Biochemist: The target is a Streptomyces ester cyclase: MSEQNVERNKRNFRRLQQEVIVGGDTSLVPELMGPQLRILRGGDDSFLLLGGRKVPEGRVITREQFIEMYRATVGAPAVHRRTIKEMHGEDDLVWARWTIEEEHDSDRYGVPPTGRILTIDEVAMVRFDDQGRMIEGWFMRDPVEILDQIGARVTVDPASAE

The starting nanobody, numbered sequentially, is: QVQLVESGGGLVQPGGRLRLSCAASGFTFSRYVMQWYRQSPGTERELVAAITSRNGLTDYGDSVKGRFTISRDNAKTTVYLEMNSLKPEDTATYYCSAFLYDVEYWGRGTQVTVSS

In silico complex, binder last:
Amino acid sequence: MSEQNVERNKRNFRRLQQEVIVGGDTSLVPELMGPQLRILRGGDDSFLLLGGRKVPEGRVITREQFIEMYRATVGAPAVHRRTIKEMHGEDDLVWARWTIEEEHDSDRYGVPPTGRILTIDEVAMVRFDDQGRMIEGWFMRDPVEILDQIGARVTVDPASAE
Amino acid sequence: QVQLVESGGGLVQPGGRLRLSCAASGFTFSRYVMQWYRQSPGTERELVAAITSRNGLTDYGDSVKGRFTISRDNAKTTVYLEMNSLKPEDTATYYCSAFLYDVEYWGRGTQVTVSS
């Protein structure tokens, strides 16, 4: 029974990645996502804001807002591919890592679109409810690899550290 | 440089009203889902209201539904929160937030205090 739930959760994570996020089939979202999804980001939050402030509680998005966000971008980016490299589950959790290939077609960290094809590594731990719907995810990327590919630079200056 | 600047907070009596504004710059505002969050000392930050980028679809936290209204003006790159029938429980720091896929931005917050 719990093995069947783990295999269902892994399958539903793959469907969310491939059919919804890549494929744009938002009609699947009610089956794959809970009424709300809590999105947590790993890593140094200060990088995302470059001197701003971020709160570690994460972001909450409703199922309807998720649908509208992806529906509004049908066919964009023109290049978008996700390849799951590893996926394991236990209880209500799925751990996965994957690569993303996508065109930089929108602003990222204040950098206007460049049209370059980005290669991005991502890892997540995602939690599912009793019906196999995603309700929380902890996601981590390396923002430096993204910034480097879009032509933005990160400088380390030990002399200015206090 | 990306900025989200909240304004319009202050002290108000119970039953009063306030209008918060969040002026945005440094990103393509019209593509982002805009949100208001709030946090009282010792609590987690909670979603208050959200509005989508294109069709203006809104959503609200249960405790503010029917009293608060979110709106946006894409030409002015500004999001608003109209707060009516304010209660002491609405006392918090209110934060503007922008979200698109894996990108998120946060403002510094504006204080709202509801007391007599």

Structural biologist: All structures and binding effects here are model predictions, so experiments might show something different.

Biochemist: The first trial is F99L. In the binder's CDR3, Phe99 rests against target Ile39, Arg59, Ile61 and Met69. Does the mutation weaken predicted binding?

Structural biologist: Yes, it does, and the starting design remains the incumbent. No reliable pose emerges. Leucine is hydrophobic too, but probably cannot fill this patch as the ring does.

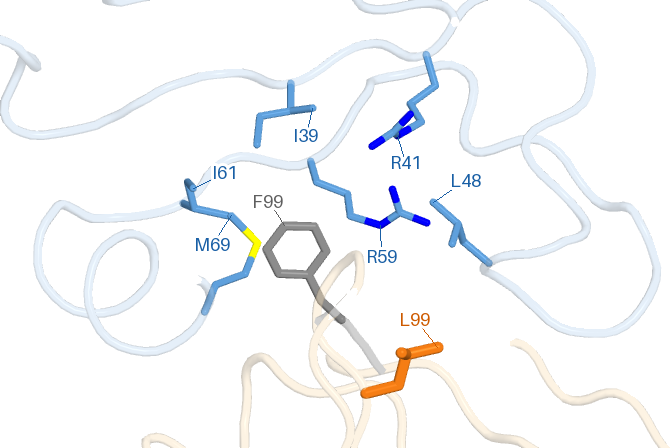
F99L, old side chain gray and new orange, with target residues including Ile39, Arg59, Ile61 and Met69 in blue. Dashes in these pictures mark polar contacts in a single prediction; a bond that most other predictions lack is treated as absent in the text.

Biochemist: Binder Val33 grazes target Gln65, and binder Arg54 lies against target Ala72. Is V33L with R54F likely to gain or lose affinity?

Structural biologist: Likely to gain, so both carry forward. Leu33 now packs against Gln65 and Phe54 keeps the Ala72 contact, though a framework hydrogen bond disappears. Better nonpolar packing may explain it, from either mutation or both.

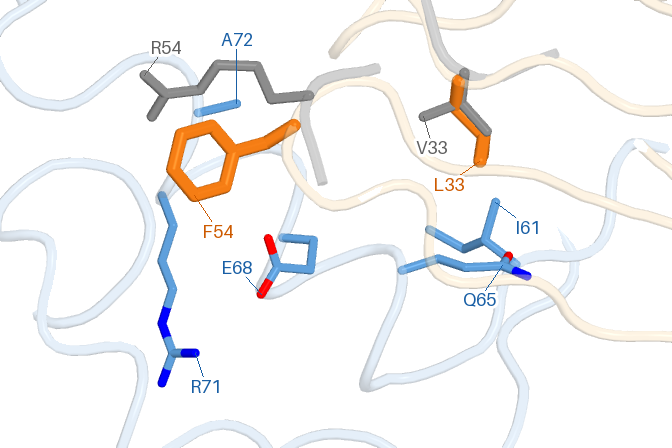
V33L and R54F near target Gln65, Glu68, Arg71 and Ala72.

Biochemist: Binder Thr52 touches target Gln65 and Glu68, while binder Asp102 forms salt bridges with target Arg108 and Arg141. Is T52K with D102Y expected to bind worse?

Structural biologist: Yes, far worse, with no dependable pose. Removing the charge that pairs with two arginines is a plausible cause, although lysine may also crowd position 52.

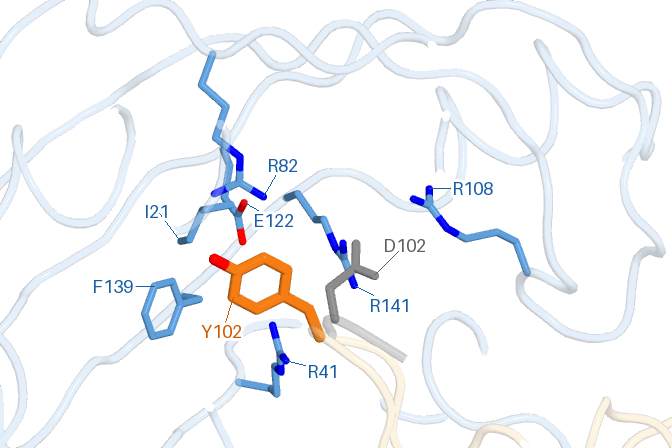
D102Y overlaid on the earlier pose, near target Arg41, Arg108 and Arg141.

Biochemist: Binder Tyr101 contacts target Tyr70 and hydrogen-bonds to Thr73. Does Y101E make the nanobody stick better in the model?

Structural biologist: No, predicted binding is much worse, and the placement is uncertain. A short, charged glutamate probably suits this helical surface poorly compared with an aromatic ring.

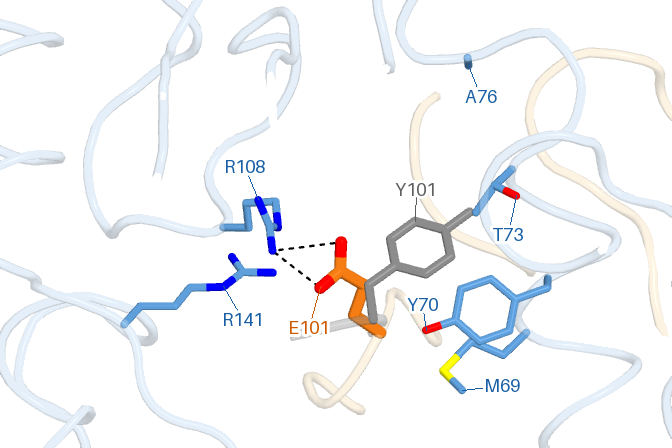
Y101E beside target Met69, Tyr70 and Thr73.

Biochemist: F99K with Y101M replaces both binder rings, one by target Ile39 and Ile61, the other by Tyr70. Is this predicted to be a weaker binder?

Structural biologist: Yes, much weaker, without a convincing pose. Lysine would bring positive charge into a greasy patch beside target Arg59, and methionine lacks a flat face. Their effects cannot be separated here.

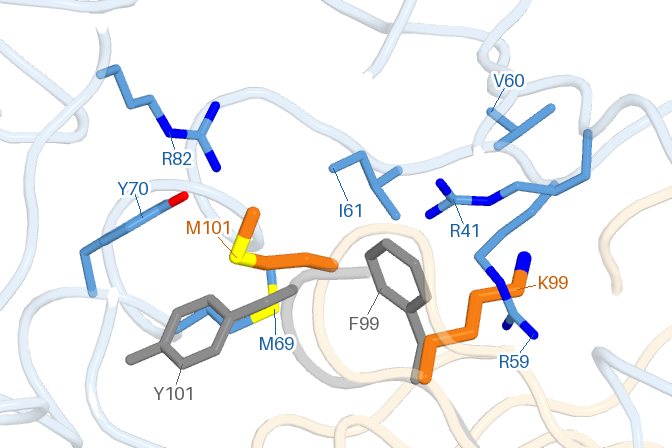
F99K and Y101M overlaid on the earlier pose, near target Arg59, Ile61, Met69 and Tyr70.

Biochemist: In CDR1, Tyr32 touches and hydrogen-bonds to target Asp107. Is Y32H likely to gain or lose affinity?

Structural biologist: Likely to lose a great deal. Its contacts are unresolved, but the shorter histidine may fail to reach Asp107.

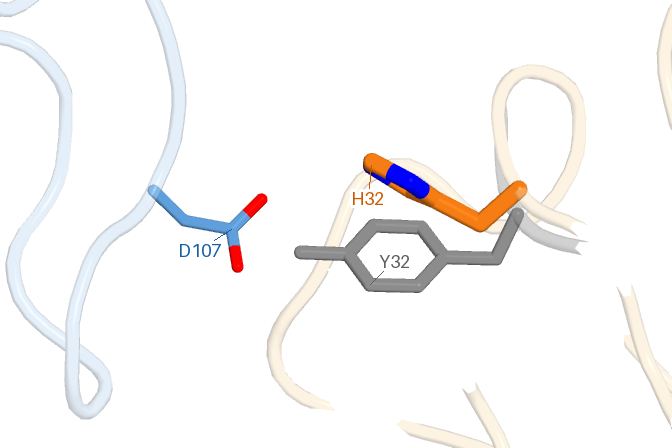
Y32H overlaid on the earlier pose, with target Asp107.

Biochemist: Binder Ser97 hydrogen-bonds to target Arg59, and binder Asp102 pairs with target Arg108 and Arg141. Is S97N with D102N expected to bind worse?

Structural biologist: Yes, far worse, and no trustworthy pose results. Asn102 keeps roughly the same shape without the charge, which suggests the salt bridges matter, though the larger Asn97 could also be responsible.

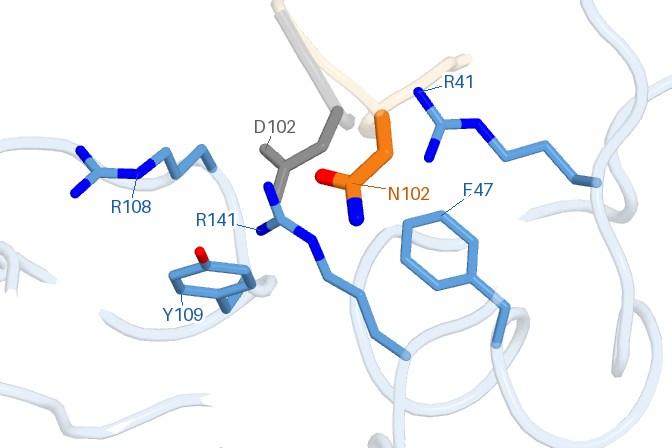
D102N among target Arg41, Arg108 and Arg141.

Biochemist: Binder Phe27 only brushes target Asp107, and binder Ser53 has no consistent partner. Does F27E with S53H improve predicted binding?

Structural biologist: No, it worsens it, leaving the pose uncertain. Those sparse contacts explain little, though Glu27 might repel Asp107.

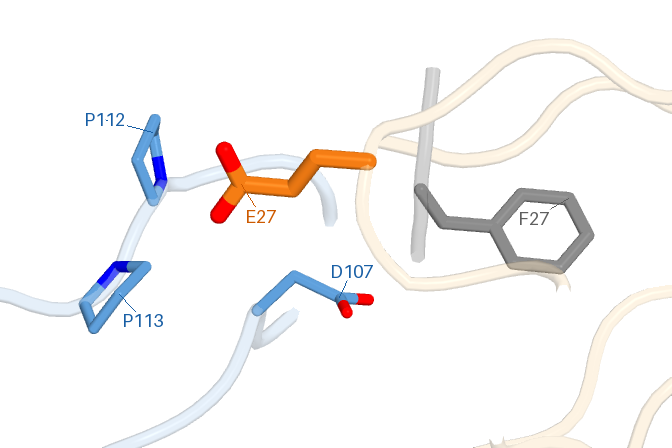
F27E overlaid on the earlier pose, near target Asp107, Pro112 and Pro113.

Biochemist: Binder Leu100 leans on target Met69. Does L100R make a weaker binder in the model?

Structural biologist: Yes, far weaker, with no settled placement. Arginine probably spoils a hydrophobic contact while adding positive charge to a loop already facing several target arginines.

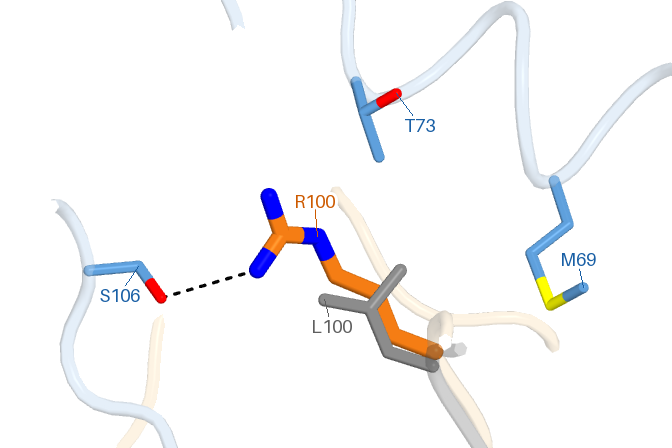
L100R near target Met69, Thr73 and Ser106.

Biochemist: Binder Gly26 makes no lasting contact, while binder Tyr101 meets target Tyr70 and Thr73. Is G26T with Y101W likely to gain or lose affinity?

Structural biologist: Likely to gain, and this becomes the incumbent. Trp101 spreads over target Phe66, Met69 and Tyr70, giving up the Thr73 hydrogen bond. Thr26 skims target Asp107, which gains a contact with binder Val2 and a hydrogen bond from the backbone of binder Phe27.

Two hydrogen bonds to target Val60 disappear, as does binder Leu33's packing on target Gln65. The broader ring and closer CDR1 may outweigh those losses, but neither mutation can take sole credit.

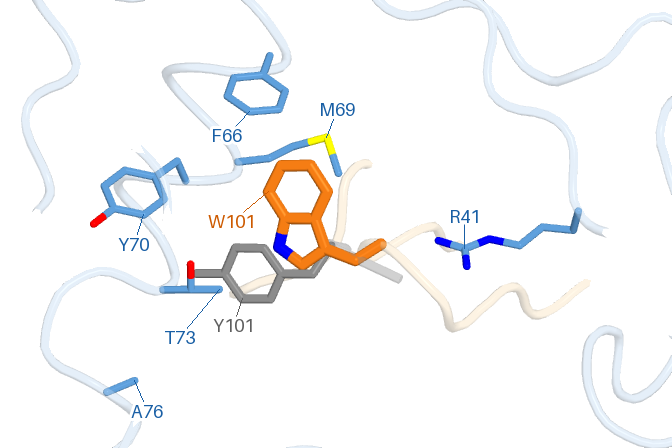
Y101W with target Phe66, Met69, Tyr70 and Thr73.

Biochemist: Binder Phe27 now lies against target Asp107, Pro112 and Pro113, and binder Tyr105 hydrogen-bonds to the backbone of target Gly110. Is F27N with Y105E expected to bind worse?

Structural biologist: Yes, worse. Asn27 hardly reaches Asp107, Glu105 only grazes target Leu48 and Leu50, and binder Val2 and Thr28 lose contacts too. One or both rings probably help hold the nanobody against the Asp107 loop.

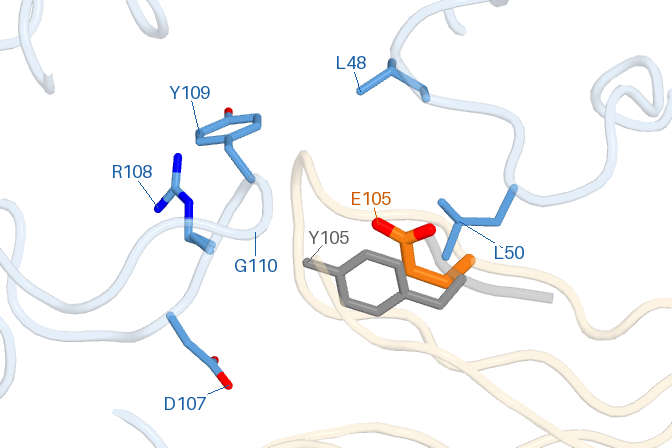
Y105E near target Leu48, Leu50 and Gly110.

Biochemist: Binder Arg31 forms a salt bridge with target Asp105, and binder Phe54 sits against target Glu68 and Arg71. Is R31M with F54Y predicted to stick better?

Structural biologist: No, far worse, and it cannot be placed reliably. Losing the salt bridge seems the simplest explanation, but the added hydroxyl at position 54 could contribute.

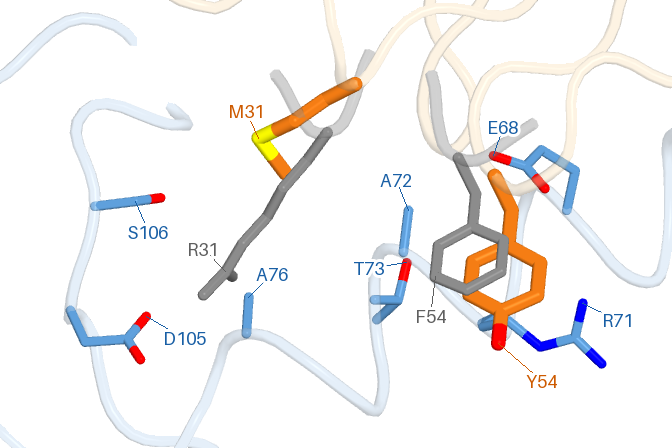
R31M and F54Y with target Glu68, Arg71 and Asp105.

Biochemist: Binder Thr52 nestles against target Gln65 and Glu68. Does T52S weaken predicted binding?

Structural biologist: Yes, greatly. Ser52 keeps Glu68 but loses Gln65, and binder Tyr37 loses its hydrogen bond to target Arg59, although other contacts appear. Threonine's methyl group may help seat CDR2, but the contacts do not fully explain so large a drop.

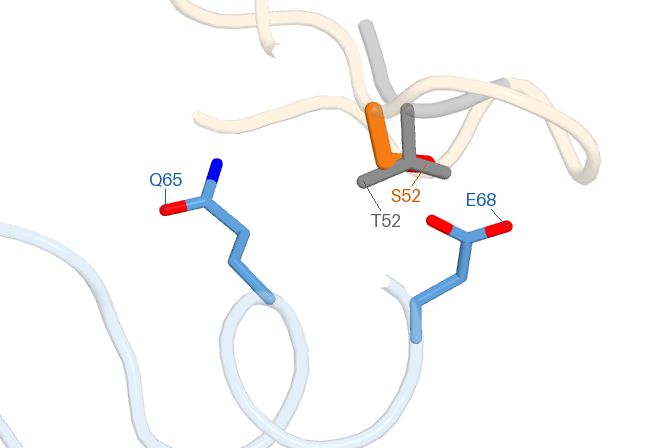
T52S beside target Gln65 and Glu68.

Biochemist: Binder Leu57 touches target Glu64 and Glu68. Is L57R expected to bind worse?

Structural biologist: Yes, worse. Arg57 keeps only the Glu64 contact and forms no salt bridge. Binder Asp59 gains a hydrogen bond while Tyr37 loses one. Leucine may be packing on the glutamates' carbon atoms, so nearby acids need not call for a positive charge.

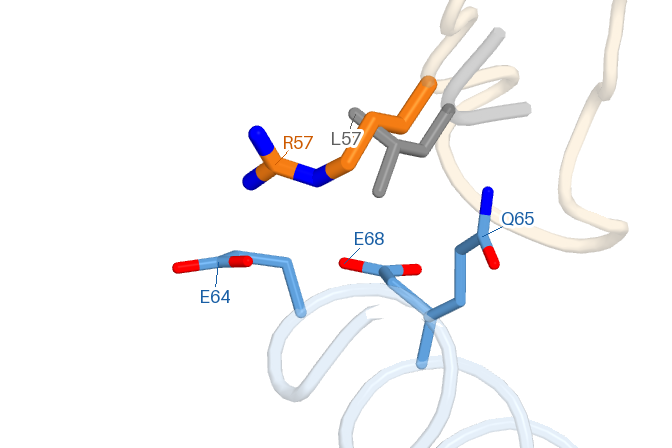
L57R near target Glu64, Gln65 and Glu68.

Biochemist: Binder Ser53 now just brushes target Ala72. Is S53P likely to gain or lose affinity?

Structural biologist: Likely to gain, making it the incumbent. Pro53 fits against target Glu68, Met69 and Ala72. Binder Thr52 and the Phe54 backbone gain hydrogen bonds to Glu68, and binder Leu33 regains target Gln65, though Leu57 leaves target Glu64. Proline probably adds nonpolar surface while holding CDR2 in a shape that suits the helix.

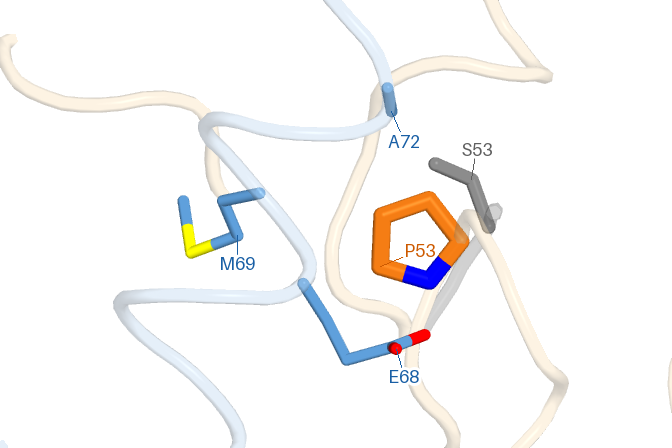
S53P with target Glu68, Met69 and Ala72.

Biochemist: Which design is best overall?

Structural biologist: The one carrying G26T, V33L, S53P, R54F and Y101W, which has a confidently modelled interface and is predicted to bind far better than the start: QVQLVESGGGLVQPGGRLRLSCAASTFTFSRYLMQWYRQSPGTERELVAAITPFNGLTDYGDSVKGRFTISRDNAKTTVYLEMNSLKPEDTATYYCSAFLWDVEYWGRGTQVTVSS

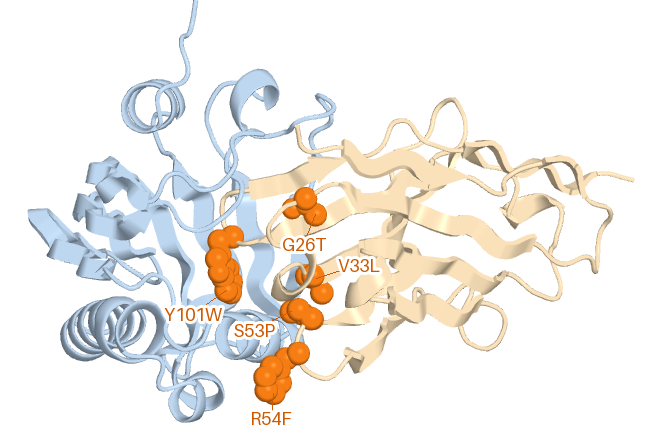
The final complex, target pale blue and binder pale orange, with mutated side chains as orange spheres.

Biochemist: What does this target want from a binder?

Structural biologist: The predictions favor a hydrophobic CDR3 center around target Met69, with Phe99, Leu100 and a large aromatic such as Trp101. Beside it, acidic Asp102 pairs with target Arg108 and Arg141, while binder Gln35, Tyr37, Ser97 and Glu104 give target Arg59 polar partners.

Along the target helix from Gln65 to Ala72, they favor close packing by binder Leu33, Thr52, Pro53, Phe54 and Leu57, with hydrogen bonds to target Glu68. In CDR1, they favor keeping aromatic Phe27 and Tyr32, with hydrogen bonds to target Asp107 and a positive Arg31 opposite target Asp105. Several of these preferences rest on paired mutations and remain tentative.

They argue against putting charges at hydrophobic contacts, removing salt bridges, or shrinking Tyr32, Thr52 or Phe99, even through a seemingly conservative substitution.